Client: The target is a MoaF-like domain-containing protein from Bacteroidota: MKKVIFIIMILTTIISCKNQNESKDELTEMEKGRPKETVSLSGKSFEYNYGDYVYEVNFKSETTLHWKCVKGNEKGREADETYSKQKLNNYTLFISWVEEDGLGVSQVINLKNNTVNTFLKIGKEIIPIAGTIHELQKLDE

The starting nanobody, numbered sequentially rather than by an antibody scheme, is: QVQLVESGGGLVQAEGSLRLSCLVSGDSLNAIFIGWYRQAPGKQREFVARIFGNGSIEYADSVRGRFTISKDNSKKTLYLQMGSLQPEDTAVYYCRLFDGRDYWGQGTQVTVSS

Here is the predicted structure of the unmutated complex.
């Protein structure tokens, strides 16, 4: 591939062909400058594992999610939330929402390292919790 | 439906030790966190120590190295072993459990005399 074309084409790629510790390139029109590929949570489900507590989180859209507790004292509890997000890089998202009872949730998700780090805001208190995150695939069963 | 009952408070001389217990009834100790808070006369309630669902433990700086939090799941009991007690540790000590809902005990008085 010609160097001039590569420089022009850098606009658009992030896939695993990227240099360094990153990731992936999408080869086509993406070649220049700005990777078009960005982490998207919409339409995906994840397991959030905090040890004694585990949640399944379905990102229904770019602004809505559904969580369900699948391990722990509140097992079976679930809710829809409206969330905001900031992209920190191509595999890291900063996400926040407030639940109906006023519980604040702010978390950093790293899909390269499969980590989730969450601050819970309970009144004036901020409580750190940490766990792992993995994408779930729906299987025909 | 979750209830927390603290015990083990009392009067102790400075440099002494006490062990507090918190019996959890209703469900289990499997919570987002469970821990101890305290409130001295005329002060706001403050964090002392807690155990998270992933097993990690956090201490307030004022008690680190002197207090040890632990739990016994089979007895549904949270403990706080308090050593090297000082008059400034005098407070009502509260057990707290958070599992998406916030539960507090009624507290147990600890008084440290010089």
């Amino acid at each position: 591939m010609k160097k001039v074309i590569f420089i022009i084409m850098i606009l658009t790629t992030i896939i695993s062909c990227k240099n360094q510790n990153e990731s992936k390139d999408e080869l086509t029109e993406m070649e220049k400058g700005r990777p078009k590929e960005t982490v998207s949570l919409s339409g995906k489900s994840f397991e959030y594992n905090y040890g004694d507590y585990v949640y399944e989180v379905n990102f229904k859209s770019e602004t809505t999610l559904h969580w369900k507790c699948v391990k722990g004292n509140e097992k079976g509890r679930e809710a829809d939330e409206t969330y905001s997000k900031q992209k920190l890089n191509n595999y890291t998202l900063f996400i926040s929402w407030v639940e109906e009872d006023g519980l604040g949730v702010s978390q950093v998700i790293n899909l390269k390292n499969n980590t989730v780090n969450t601050f819970l805001k309970i009144g004036k208190e901020i409580i750190p919790i940490a766990g792992t995150i993995h994408e779930l695939q729906k299987l025909d069963e | 439906q979750v209830q927390l009952v603290e015990s083990g408070g009392g009067l102790v001389q400075a440099e002494g030790s006490l062990r507090l217990s918190c019996l959890v009834s209703g469900d289990s100790l499997n919570a987002i966190f469970i821990g101890w808070y305290r409130q001295a006369p005329g002060k706001q309630r403050e964090f002392v120590a807690r155990i998270f669902g992933n097993g990690s433990i956090e201490y307030a700086d004022s008690v680190r190295g002197r207090f040890t939090i632990s739990k016994d799941n089979s007895k549904k009991t949270l403990y706080l072993q308090m050593g090297s007690l000082q008059p400034e540790d005098t407070a009502v000590y509260y057990c707290r459990l958070f599992d998406g809902r916030d539960y507090w005990g009624q507290g147990t008085q600890v008084t440290v005399s010089s």

Consultant: All structures and outcomes here are computed predictions, with nothing measured in a lab.

Client: How does round one, F52G+G100S+D102W, fare?

Consultant: It ranks far worse than the starting design, which remains the reference. In CDR2, F52 lies against target I127, P128 and I129, while G100 and D102 in CDR3 only graze the target. Removing the ring plausibly costs a hydrophobic anchor, but the variant has no reliable placement to confirm that.

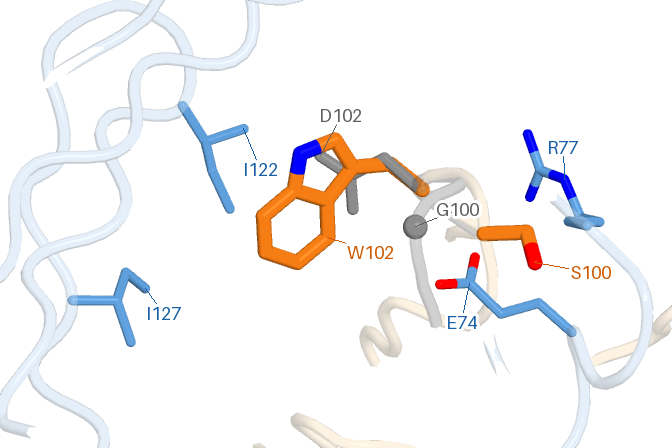
D102W and G100S overlaid on the earlier pose near target E74, R77, I122 and I127, with old side chains gray, new ones orange and target residues blue. The close-ups each come from a single predicted structure, whose polar contacts are dashed; the text follows the consensus of the predictions, so the two can differ.

Client: What about L29Y+D99W, in CDR1 and CDR3?

Consultant: That scores far below the reference. L29 brushes target N73, and D99 rests against it while making a backbone hydrogen bond to target Y53. Two large aromatics may crowd this region, though the new arrangement is too uncertain to tell.

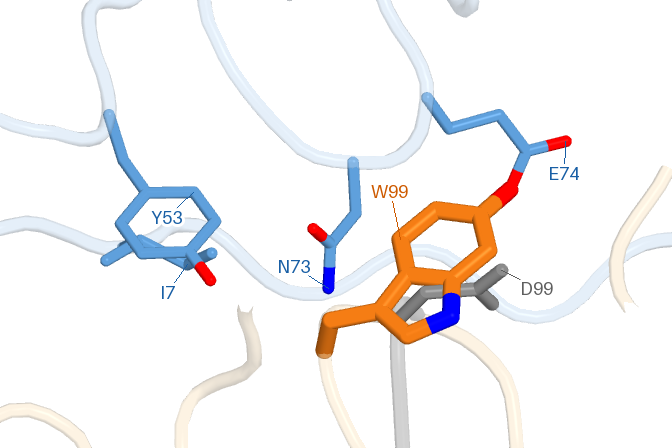
D99W with target I7, Y53, N73 and E74.

Client: And A31S+G53R+N54S?

Consultant: It ranks far worse. A31 in CDR1 is peripheral, but G53 and N54 in CDR2 pair backbone to backbone with target D52 and Y50, and N54 also hydrogen-bonds to the backbone of target A130. No dependable complex emerges. Such close pairing may leave little room for arginine, and serine may lack asparagine's reach.

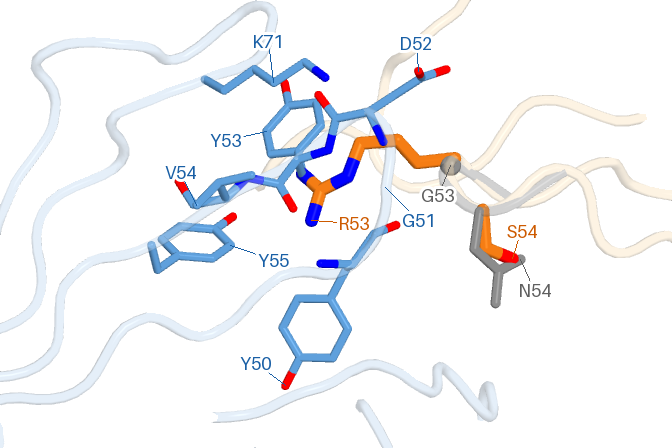
G53R and N54S overlaid on the earlier pose, with target Y50 through Y55 and K71.

Client: What does D27E+N30S+D99G do?

Consultant: It ranks better and becomes the reference. In CDR1, E27 eases away from target N73, while S30 gains contact with target G72 but loses the backbone pairing with N73. In CDR3, G99 keeps the bond to target Y53 and removes a negative charge beside target E74, which binder R101 now contacts. Relief of repulsion is a reasonable explanation, although no change is isolated.

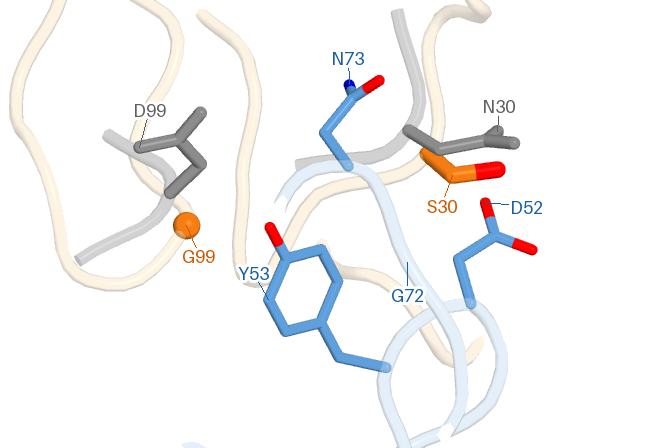
N30S and D99G with target D52, Y53, G72 and N73.

Client: Round five is I32E+R50F, in CDR1 and CDR2.

Consultant: The pair scores far below the new reference. There, I32 nestles against target Y53, L120 and I129. E32 keeps Y53 and hydrogen-bonds to target Y55, but leaves the aliphatic residues. F50 retains contact with target I127 while giving up arginine's salt bridge to target E125. Placing a charge at a hydrophobic patch probably hurts, and hydrogen bonds gained elsewhere do not rescue the design.

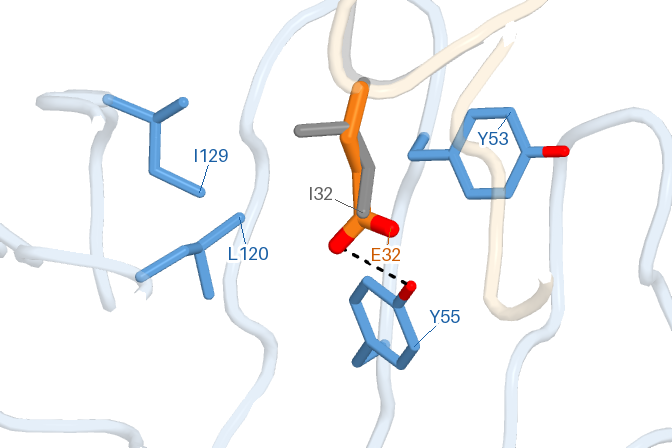
I32E with target Y53, Y55, L120 and I129.

Client: How about L97T+G99L+R101Y, all in CDR3?

Consultant: This ranks far worse. L99 reaches target N73, E74 and R77 but loses glycine's backbone bond to target Y53. Y101 still leans on R77, without arginine's salt bridge and backbone bond to E74. Position 97 has little contact either way. The lost polar links seem to outweigh any benefit of removing a positive charge near R77.

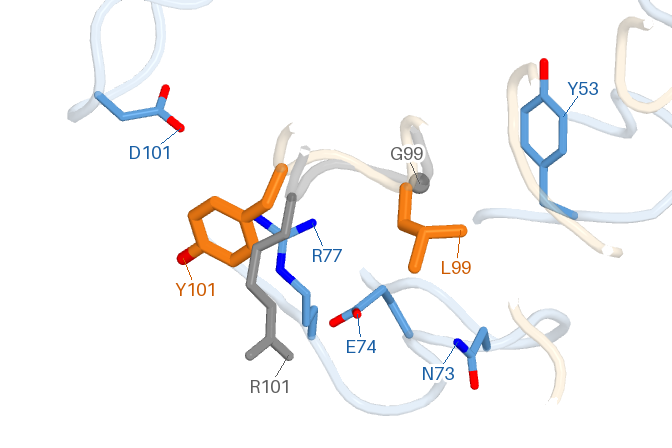
G99L and R101Y with target Y53, N73, E74, R77 and D101.

Client: And L97I+G99K, in the same loop?

Consultant: It lands far below the reference. I97 finds no lasting contact. Lysine might seem suited to target E74, yet K99 lies against target Y53, N73 and E74 without forming a salt bridge. The backbone bond to Y53 disappears, as does binder R101's packing against E74, suggesting that a long side chain gets in the way.

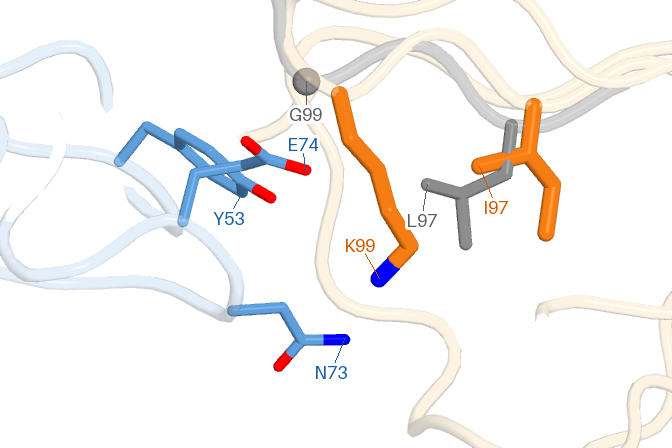
G99K and L97I with target Y53, N73 and E74.

Client: What happens with E27N+S28I+A31V in CDR1?

Consultant: The design ranks far worse. S28's backbone hydrogen bond to target N73 gives way to simple contact from I28, while positions 27 and 31 stay marginal. Farther off, binder K71 loses its salt bridge to target D52, and binder F98 and R101 lose their packing against target L120 and R77, respectively. The branched side chains may reshape CDR1 and disturb the wider fit.

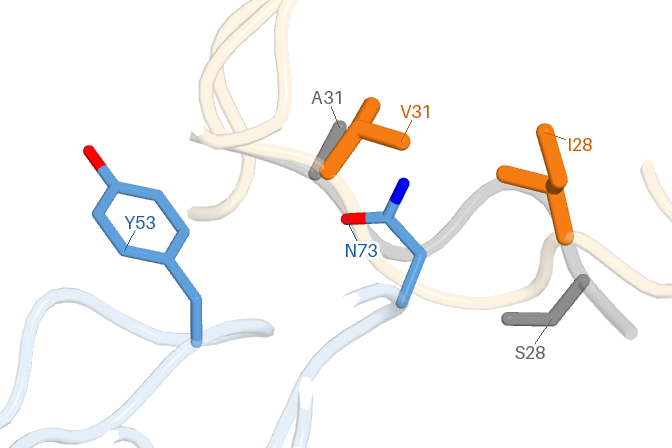
A31V and S28I with target Y53 and N73.

Client: What happens with S30N+A31S, also in CDR1?

Consultant: It scores above the reference and replaces it. Restoring N30 recovers the backbone pairing with target N73 while keeping contact with target D52 and G72. S31, like alanine, only skims target D52 and Y53, so contacts reveal no role for it. The recovered bond may help, but either change could be responsible. The gain comes even though binder R50 loses its salt bridge to target E125.

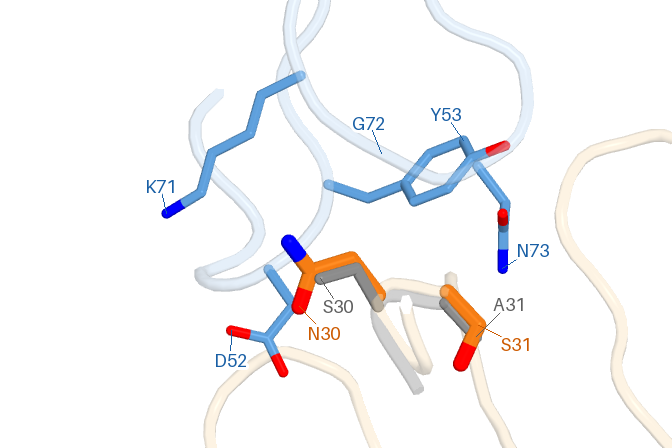
S30N and A31S with target D52, Y53, K71, G72 and N73.

Client: Round ten is F33L+G53S, in CDR1 and CDR2.

Consultant: Against the updated reference, it ranks far worse. F33 spans target I122 and I127, whereas L33 reaches only I127. S53 keeps the backbone pairing with target D52 and adds a hydrogen bond to target Y50. Binder R50 regains its salt bridge, but binder Y37, R50 and F52 all lose some packing. A looser hydrophobic fit may outweigh the polar gains.

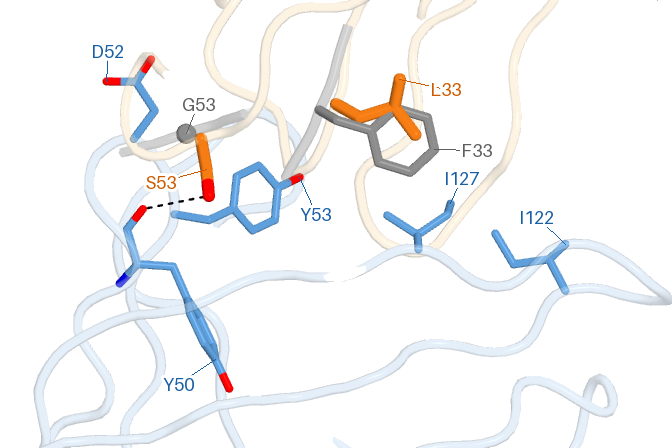
G53S and F33L with target Y50, D52, Y53, I122 and I127.

Client: How does R96L+G99E+Y103F do in CDR3?

Consultant: It scores far below the reference. L96 forfeits the salt bridge to target E125, and F103 lacks the hydroxyl for tyrosine's hydrogen bond to target E74. E99 bonds to target N73 instead of Y53 and returns a negative charge to E74's neighborhood. The binder also shifts, weakening CDR1's contacts, so all three changes could contribute.

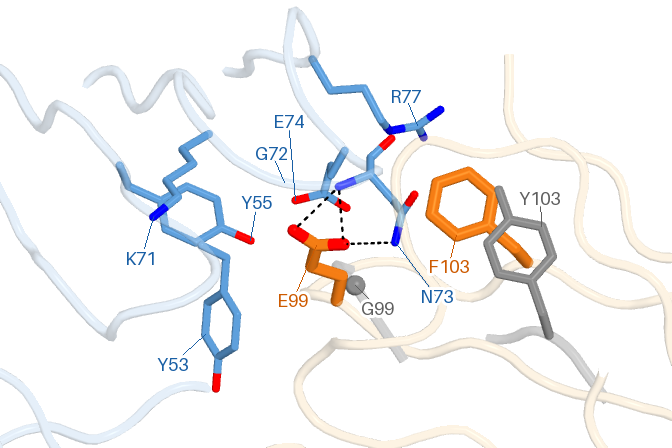
G99E and Y103F with target Y53, Y55, K71 through E74, and R77.

Client: What about F52W+N54R in CDR2?

Consultant: That ranks far worse. Although larger, W52 keeps only target I127 and P128, losing I129. R54 hardly engages target Y50 and A130, where asparagine makes hydrogen bonds. Binder N30 and I32 lose contacts too, which suggests the extra bulk unsettles the neighboring loop.

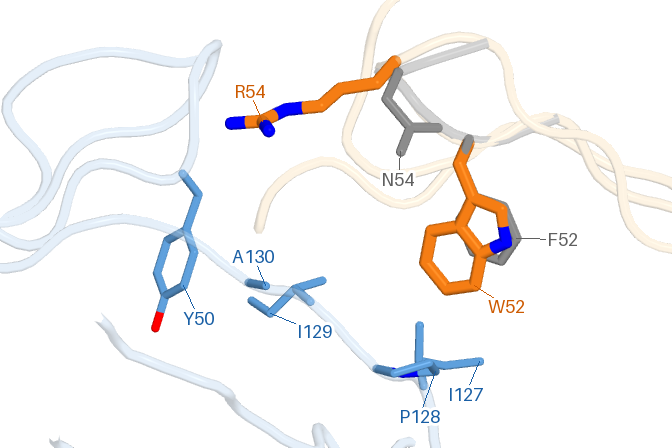
N54R and F52W, with the old binder overlaid on the new pose, beside target Y50 and I127 through A130.

Client: And I32V+G100A+D102V?

Consultant: It falls far below the reference. I32 touches target Y53, L120 and I129, while G100 and D102 sit at the interface's fringe. Valine may underfill that patch, or the CDR3 changes may alter the loop's shape. Without a trustworthy placement, the cause stays open.

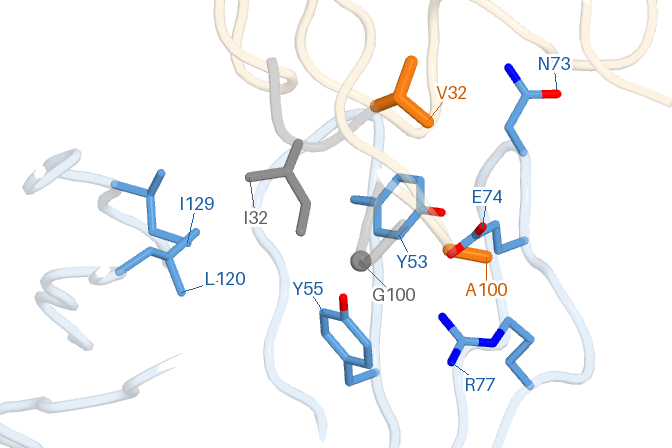
I32V and G100A overlaid on the earlier pose, with target Y53, Y55, N73, E74, R77, L120 and I129.

Client: How does F52W+F98H fare, in CDR2 and CDR3?

Consultant: The combination ranks far worse. Both phenylalanines cover hydrophobic target strands, F52 at I127 through I129 and F98 at L103, L120 and I122. The new contacts cannot be read reliably. Polar histidine probably suits that surface poorly, but F52W also appears in another much weaker-ranking design.

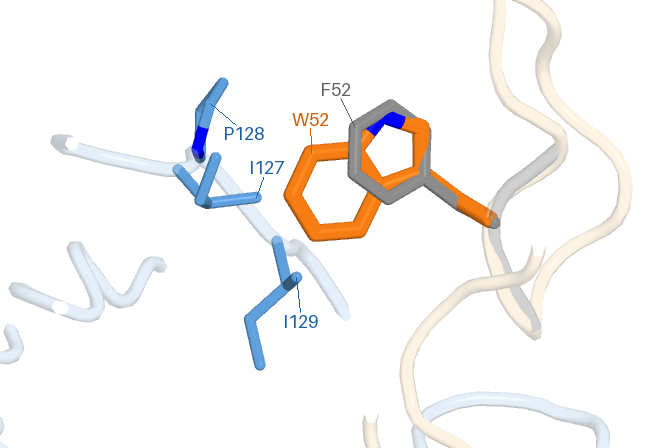
F52W overlaid on the earlier pose, with target I127, P128 and I129.

Client: What about S31K+R50G+E58K, in CDR1 and CDR2?

Consultant: It scores far below the reference. R50 rests on target I127, while S31 only skims target D52 and Y53, and E58 target P128. The variant settles into no convincing complex. Losing arginine's packing or adding lysines could matter, but the contacts cannot decide.

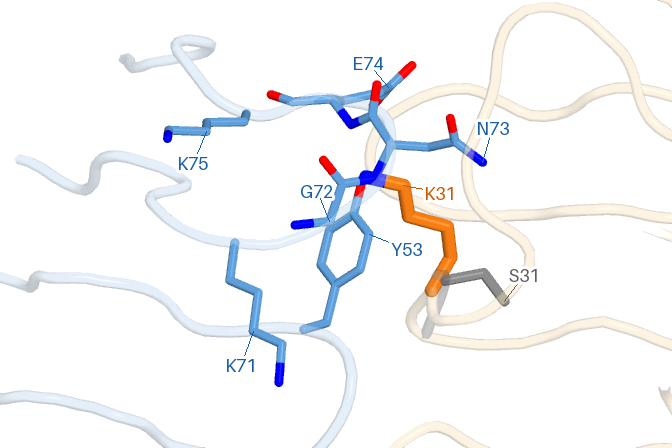
S31K overlaid on the earlier pose, with target Y53 and K71 through K75.

Client: Which design is best overall?

Consultant: The one from round nine, which ranks far better than the start. It carries D27E+A31S+D99G, with position 30 back to asparagine: QVQLVESGGGLVQAEGSLRLSCLVSGESLNSIFIGWYRQAPGKQREFVARIFGNGSIEYADSVRGRFTISKDNSKKTLYLQMGSLQPEDTAVYYCRLFGGRDYWGQGTQVTVSS

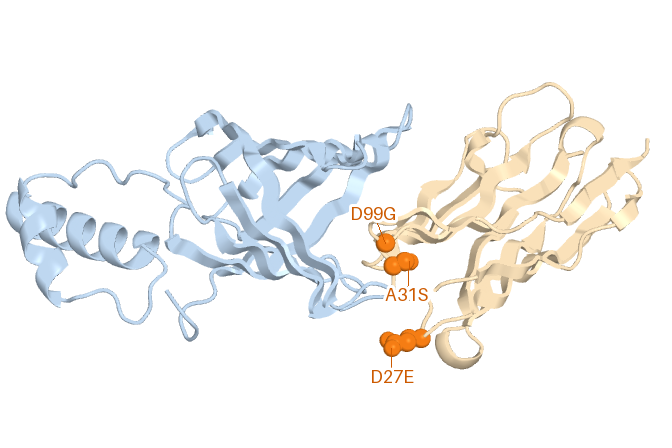
The whole final complex, target pale blue and binder pale orange, with side chains that differ from the start as orange spheres.

Client: So what does this target want from a binder?

Consultant: The predictions favor hydrophobic side chains over its strands: binder I32, F33, F52 and F98 against target L103, L120, I122 and I127 through I129. Along its loops they favor backbone hydrogen bonds from asparagine at binder positions 30 and 54 and glycine at 53 and 99. Its acidic residues take positive or hydroxyl-bearing partners: binder K71 for target D52, binder R96 and Y37 for target E125, and binder R101 and Y103 for target E74. Binder R50's salt bridge appears dispensable.

The predictions disfavor acidic or bulky residues at binder position 99, smaller or polar replacements in the hydrophobic group, and extra bulk at positions 52 to 54. Since every round combines changes, these preferences are inferences, but new contacts repeatedly fail to improve predicted binding when the existing packing or backbone bonds are lost.